Engineer: A tyrosine sits among phenylalanines at this site on the peptidyl-prolyl cis-trans isomerase from Marispirochaeta, the target of an 89-residue minibinder.

The target sequence is: MKIAQDTVVFIDYILNDGDGNLLEKSDREENFAYLHGYGQLPTKLEEALEGKEAGARVQVSLSPEEGFGDRDEKQIISVPRDRFPEDEEIVNGLQVEAETDHGHQVFTIIDIQDNTVTLDGNHPYAGVDLDFDVTVAQVRAATEEELDHGHVHTGDHHH

The starting binder is: MESWEELIRRIERRKYGPDAGDRAPFSLRLLSLVNKMWDAVEELSRRGMSVEEMVDYAMREIEREGLDRFPISREDVRELVEYFLRRLR

Structure prediction before any mutation:
């Protein structure tokens, strides 16, 4: 079966940045599955998969404009270290939620100094070139239930 | 009338501003987890668990999978759970 609108596609993928550093990959024990034709993948990747069959390998590169956009330096803020409890261990990469003028926002800790913590509100992939390496593991038609719910059903129990 | 795509884009715009709407909605690992959680949420709903209990479950799964580096909030997760529950009817 060829990948087309309303197909469920199982893929293995590796995602690297433009320097070849690993960003993420599919779970070893379970393939990633998506519903094709609904924008669940980046547009350029979904287009490259259209018409492919199981066993196909696809390599796609996205610029920041095609991916998660450019970094916004206004999303990088510094706060006093004492905003964090002394008995709480904080590390780079930890998510924290803070209230801003625009409501609650999630930040990632990117630098910790003696008296200052730097927070990043950007998407982790903002400003990053993305290199996808994808292998199609399986293609099947979506069920009526999957189309009605808009997501892939992987469970064994139905009611 | 809101589709799954429209919901994801609305969450992205709330998180990253009005110009975020043409970006990919989530990382692929996060999307995979969301799909698995919907099957679990369906079962938990059948047992009569509250929306907040289902959101608690989903937040623990995100943390367990190491996906908490992505700035997804509890409010985002609640919207996903509530969307799914409306579609079950």
């Amino acid at each position: 079966m060829k990948i087309a609108q309303d197909t469920v596609v199982f893929i293995d993928y590796i995602l690297n940045d433009g320097d070849g550093n690993l960003l993420e990959k599919s779970d070893r024990e379970e393939n990633f599955a998506y519903l094709h034709g609904y924008g669940q993948l980046p547009t350029k990747l979904e287009e490259a998969l259209e018409g492919k069959e199981a066993g196909a390998r696809v390599q796609v590169s996205l610029s920041p404009e095609e991916g998660f956009g450019d970094r916004d330096e206004k999303q990088i803020i510094s706060v006093p270290r004492d905003r964090f409890p002394e008995d709480e261990e904080i590390v780079n990469g930890l998510q924290v939620e803070a209230e801003t003028d625009h409501g609650h926002q999630v930040f990632t800790i990117i630098d910790i100094q003696d008296n200052t913590v730097t927070l990043d509100g950007n998407h982790p992939y903002a400003g990053v070139d993305l290199d996808f390496d994808v292998t199609v593991a399986q293609v099947r038609a979506a069920t009526e239930e999957e189309l009605d719910h808009g997501h892939v059903h992987t469970g064994d129990h139905h009611h | 009338m809101e589709s799954w795509e429209e919901l994801i884009r609305r969450i992205e715009r709330r998180k990253y501003g009005p110009d975020a709407g043409d970006r990919a909605p989530f990382s692929l690992r996060l999307l995979s987890l969301v799909n698995k959680m919907w099957d679990a949420v369906e079962e938990l709903s059948r047992r009569g668990m509250s929306v907040e209990e289902m959101v608690d479950y989903a937040m623990r799964e995100i943390e367990r999978e190491g996906l908490d580096r992505f700035p997804i909030s509890r409010e985002d997760v609640r919207e996903l759970v509530e969307y799914f529950l409306r579609r079950l009817r």

Analyst: All the structures and binding outcomes here come from computation rather than measurement.

Engineer: What happens with binder mutations L28R and E42N in helix 2, plus D68N in a loop?

Analyst: They are predicted to impair binding severely. L28 originally nestles against target Y13, F32 and F132, and the mutant has no reliable pose. A charge among those rings is a plausible cause, though the mutations are not separated.

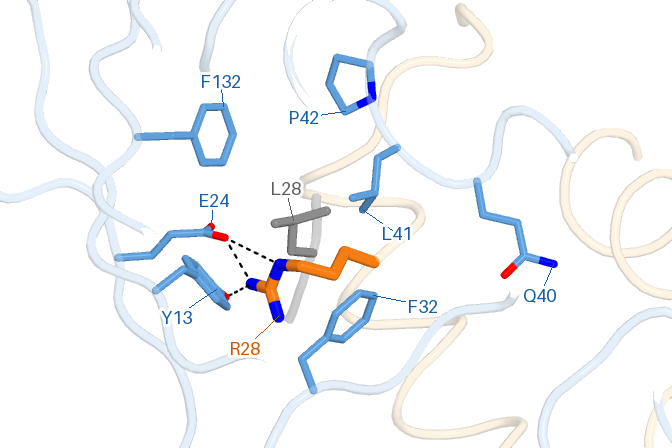
L28R near target Y13, F32 and F132, with the old side chain gray, the new one orange and target residues blue. In every panel, a dashed line is a polar contact in that particular model; a bond that most other predictions lack is treated as absent in the text.

Engineer: And R23K in a loop with N35L in helix 2?

Analyst: This pair is predicted to impair binding. Either side chain at 23 only grazes the target around G67. L35 gains packing against target H151, but binder A24 loses its packing on target P42, which may outweigh that.

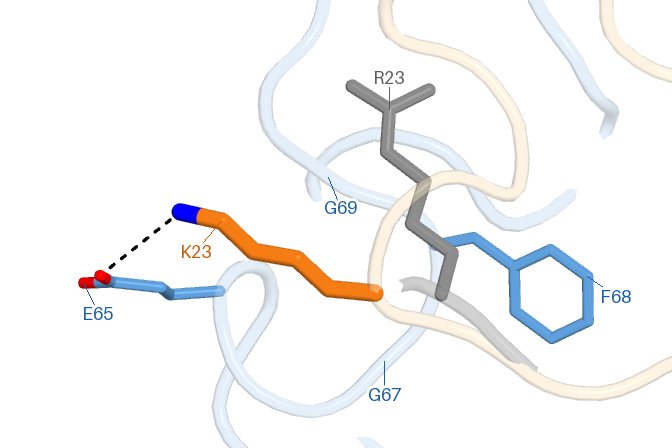
R23K beside target E65, G67 and F68.

Engineer: What about R29K and D39L in helix 2, with L88V near the C-terminus?

Analyst: The prediction is impaired binding, with no dependable pose. Leucine cannot make the side-chain hydrogen bonds from D39 to target T154 and G155. However, R29 also contacts target E24, and L88 brushes target H149, so the cause is uncertain.

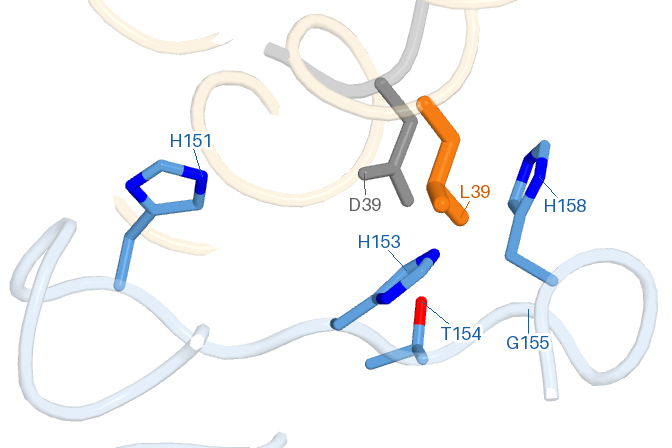
D39L near target H153, T154 and G155.

Engineer: How do loop mutations D68L and R69H fare with F84Y in helix 4?

Analyst: They are predicted to impair binding. R69 originally hydrogen-bonds with target L23 and Q95, while D68 and F84 make little or no contact. Without a trustworthy mutant pose, the contacts cannot settle why.

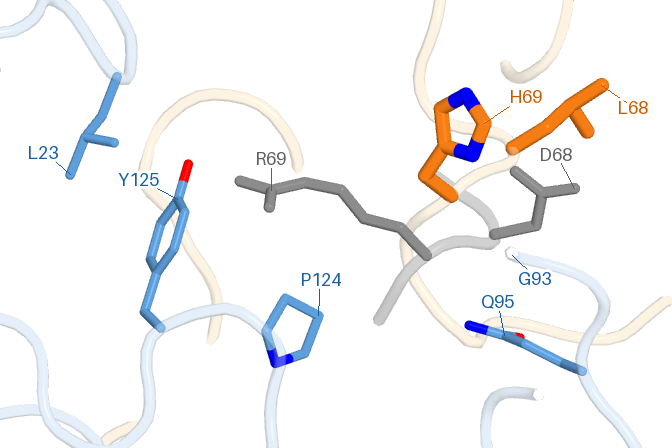
R69H and D68L near target L23, Q95 and P124.

Engineer: Suppose helix 1 takes W4R, L7F and K15R.

Analyst: Binding is predicted to be greatly impaired, and the mutant cannot be placed confidently. Of the original residues, only W4 has a steady contact, against target Q40. Losing its ring may matter, as may changes within the binder.

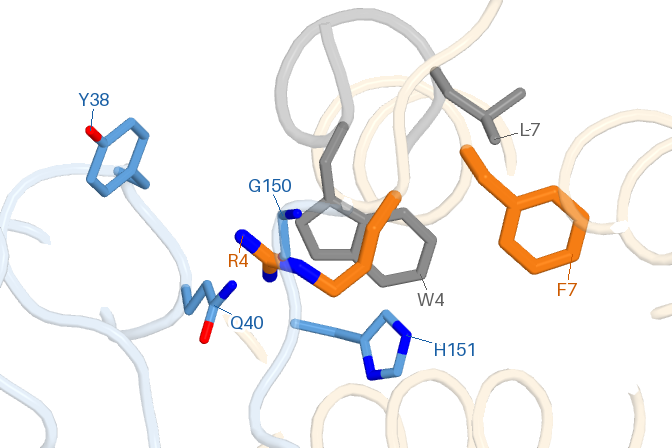
W4R and L7F laid onto the earlier design's pose, near target Y38, Q40 and H151.

Engineer: What of S27L just before helix 2, with L28K and E42L inside it?

Analyst: These are predicted to impair binding sharply, again with no reliable pose. S27 only skims the target, and replacing E42 should relieve repulsion from target E145. Suspicion therefore falls on putting another charge where L28 meets the target's aromatic rings.

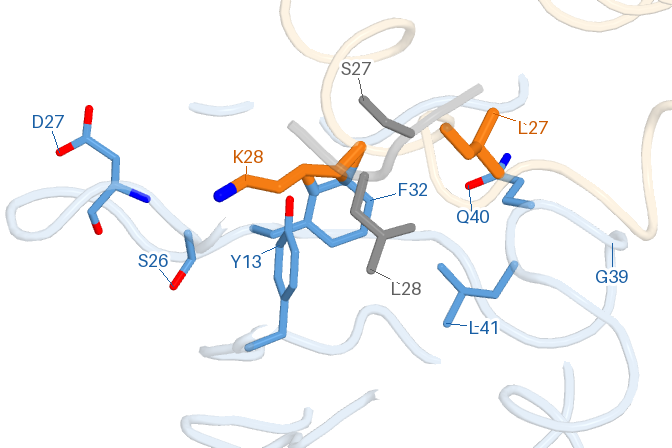
L28K and S27L near target Y13, F32 and L41.

Engineer: And R29A in helix 2 with the loop mutation P71G?

Analyst: This mutant is predicted to improve binding greatly and replaces the start as the best design so far. A29 keeps its contacts with target E24, and its backbone gains a hydrogen bond to target Y13. G71 gives up proline's packing on target V106 and P124, while binder K15 gains a hydrogen bond to target Q75. The smaller residues may let the binder settle differently, though neither can be credited alone. Both carry forward.

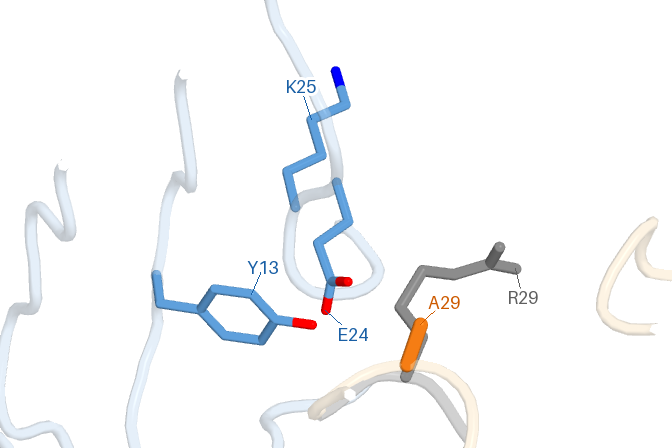
R29A beside target Y13, E24 and K25.

Engineer: From there, what do E12D in helix 1, F26Y in a loop and A29I do?

Analyst: They are predicted to impair binding heavily. I29 still rests on target E24 but loses the backbone hydrogen bonds to it and Y13, perhaps because its branched side chain crowds them. D12 loses a faint contact with target H123, and Y26's new packing on target Q40 does not compensate.

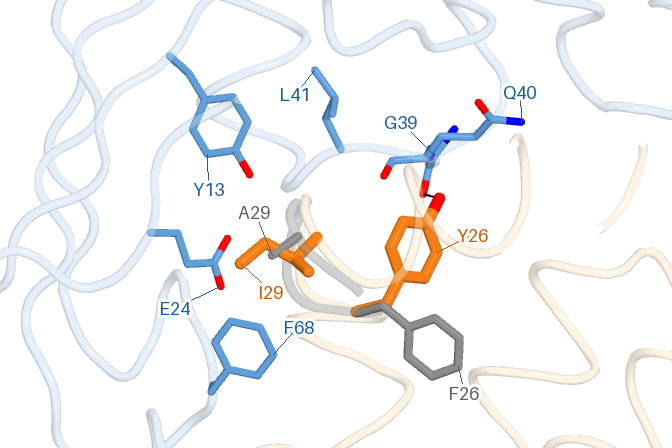
A29I and F26Y near target Y13, E24, Q40 and F68.

Engineer: What about prolines in a loop, R69P and G71P?

Analyst: Strongly impaired binding is predicted. Light contacts become firmer, with P69 against target P124 and Y125, and P71 against target V106 and P124. Yet binder K15 and R23 lose their hydrogen bonds to target Q75 and T43. A stiffer loop may gain local packing at the expense of the wider fit.

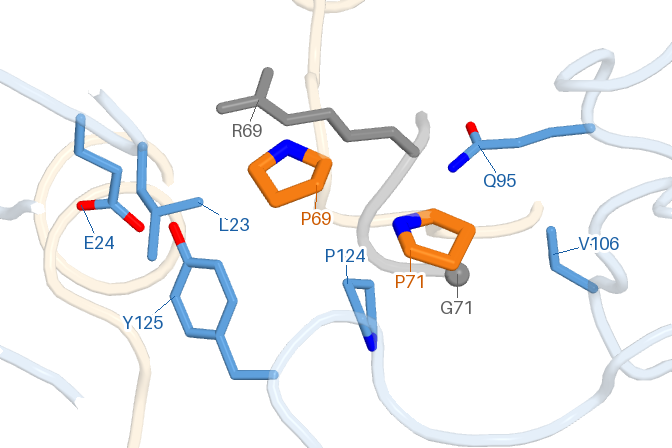
R69P and G71P near target V106, P124 and Y125.

Engineer: And the neighboring loop mutations R23E and A24N?

Analyst: Together they are predicted to impair binding. R23's hydrogen bonds to the backbone of target T43 and E65 disappear, as does A24's packing on target P42, G67 and F68. Glutamate probably suits the acidic neighborhood poorly, and asparagine may be too large or polar for alanine's place.

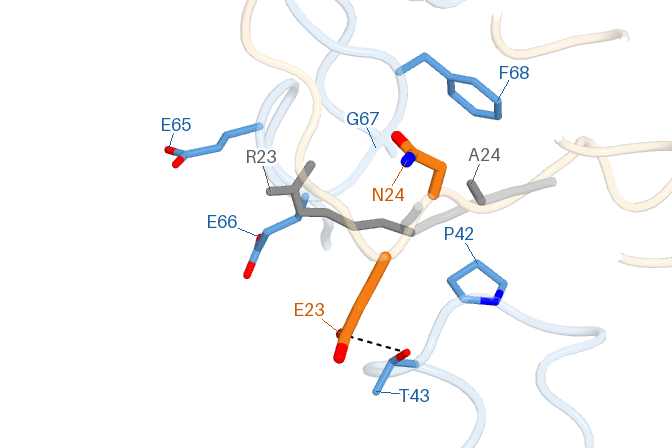
R23E and A24N near target P42, T43, E65 and E66.

Engineer: How does A29H do with the loop mutation F70D?

Analyst: That combination is predicted to impair binding severely. H29 loses the backbone hydrogen bonds to target Y13 and E24. F70 lies against target H123, P124 and Y125, whereas the small, charged aspartate scarcely reaches H123. Either loss could be responsible.

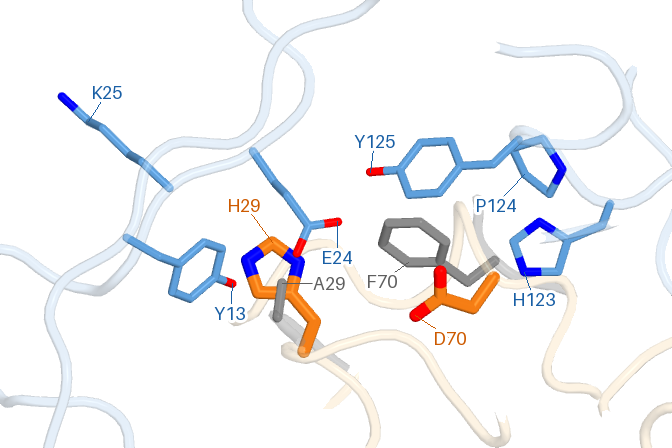
A29H and F70D near target Y13, E24, H123 and Y125.

Engineer: What about W4Y in helix 1, R23K in the loop and L31M in helix 2?

Analyst: They are predicted to improve binding, so all three join the best design so far. Y4 packs against target H151, where tryptophan only brushes Q40 and G150. K23 loses the hydrogen bond to target E65 but adds one from its backbone to target T43. M31 keeps target F32 and releases Q40, while binder W38 gains contacts with target H151 and H153. R23K also appears in an earlier losing mutant, so its own contribution is unclear.

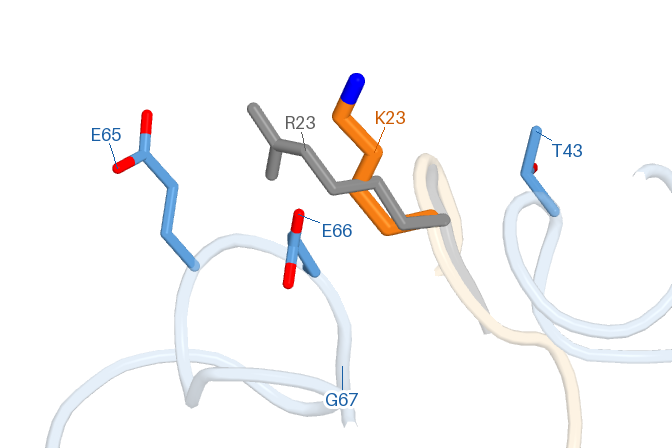
R23K beside target T43, E65 and E66.

Engineer: What follows from the loop mutations A24G and S73N?

Analyst: Binding is predicted to be greatly impaired. Without alanine's methyl group, position 24 loses its packing on target P42, G67 and F68, and glycine may also loosen the loop. Position 73 makes only glancing contact either way, so A24G is the likelier cause.

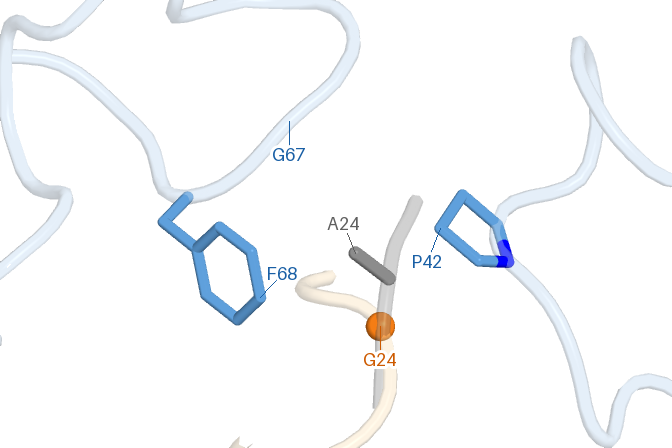
A24G beside target P42, G67 and F68.

Engineer: And F26V with I72V, also in loops?

Analyst: These are predicted to impair binding sharply. The local contacts do not explain it, since the positions just graze target F68 and V106, respectively, before and after. Binder A29 does lose its packing on target E24, so the larger side chains might support the binder's shape.

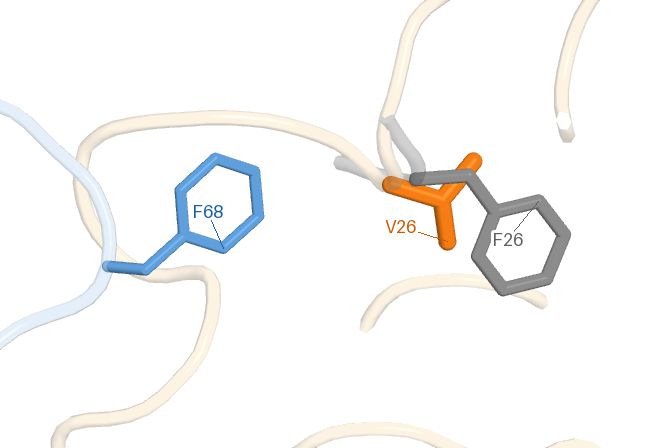
F26V beside target F68.

Engineer: How about E5D in helix 1 with N35Y in helix 2?

Analyst: The pair is predicted to impair binding heavily. The shorter D5 still hydrogen-bonds to target Q40 but no longer packs against target Y38. Y35 trades a hydrogen bond to the backbone of target A33 for packing. Binder K23 also loses its hydrogen bonds to target T43, suggesting a wider shift.

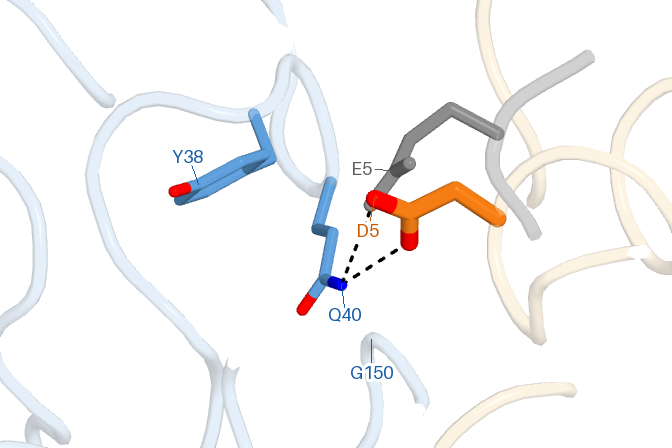
E5D near target Y38, Q40 and G150.

Engineer: What do F26M in the loop and A29S and K36H in helix 2 do?

Analyst: They are predicted to impair binding. S29 keeps alanine's contacts and adds a hydrogen bond to target E24, while position 26 still only skims target F68. H36 replaces the salt bridge to target E30 with a hydrogen bond, and binder W38 loses its hydrogen bond to target H151. Those losses may outweigh the gain.

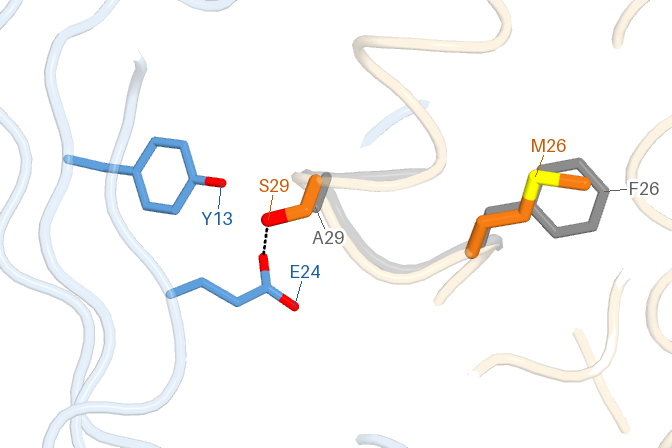
A29S and F26M with target Y13 and E24.

Engineer: Which design is best overall?

Analyst: The one carrying W4Y, R23K, R29A, L31M and P71G. Together these are predicted to improve binding greatly over the start, with a confidently modelled interface. Its sequence is: MESYEELIRRIERRKYGPDAGDKAPFSLALMSLVNKMWDAVEELSRRGMSVEEMVDYAMREIEREGLDRFGISREDVRELVEYFLRRLR

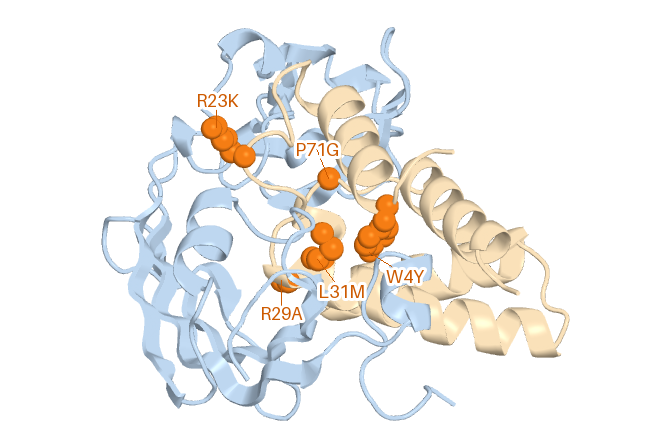
The whole final complex, with the target pale blue, the binder pale orange and side chains that differ from the start as orange spheres.

Engineer: So what does this target want from a binder?

Analyst: The predictions favor a hydrophobic L28 against target Y13, F32 and F132, an aromatic F70 against target H123, P124 and Y125, and a compact A24 against target P42 and F68. They favor a small residue at binder position 29, whose backbone can reach target Y13 and E24. Around these, binder Y4 and W38 meet the target's histidine-rich loop, K36 pairs with target E30, and E5, K23 and N35 supply hydrogen bonds.

Because the mutations come in groups, the things to avoid are inferences: positive charge at binder position 28, bulk at 29, acids at 23 or 70, glycine or asparagine at 24, prolines at 69 and 71, and trimming F26 and I72 together.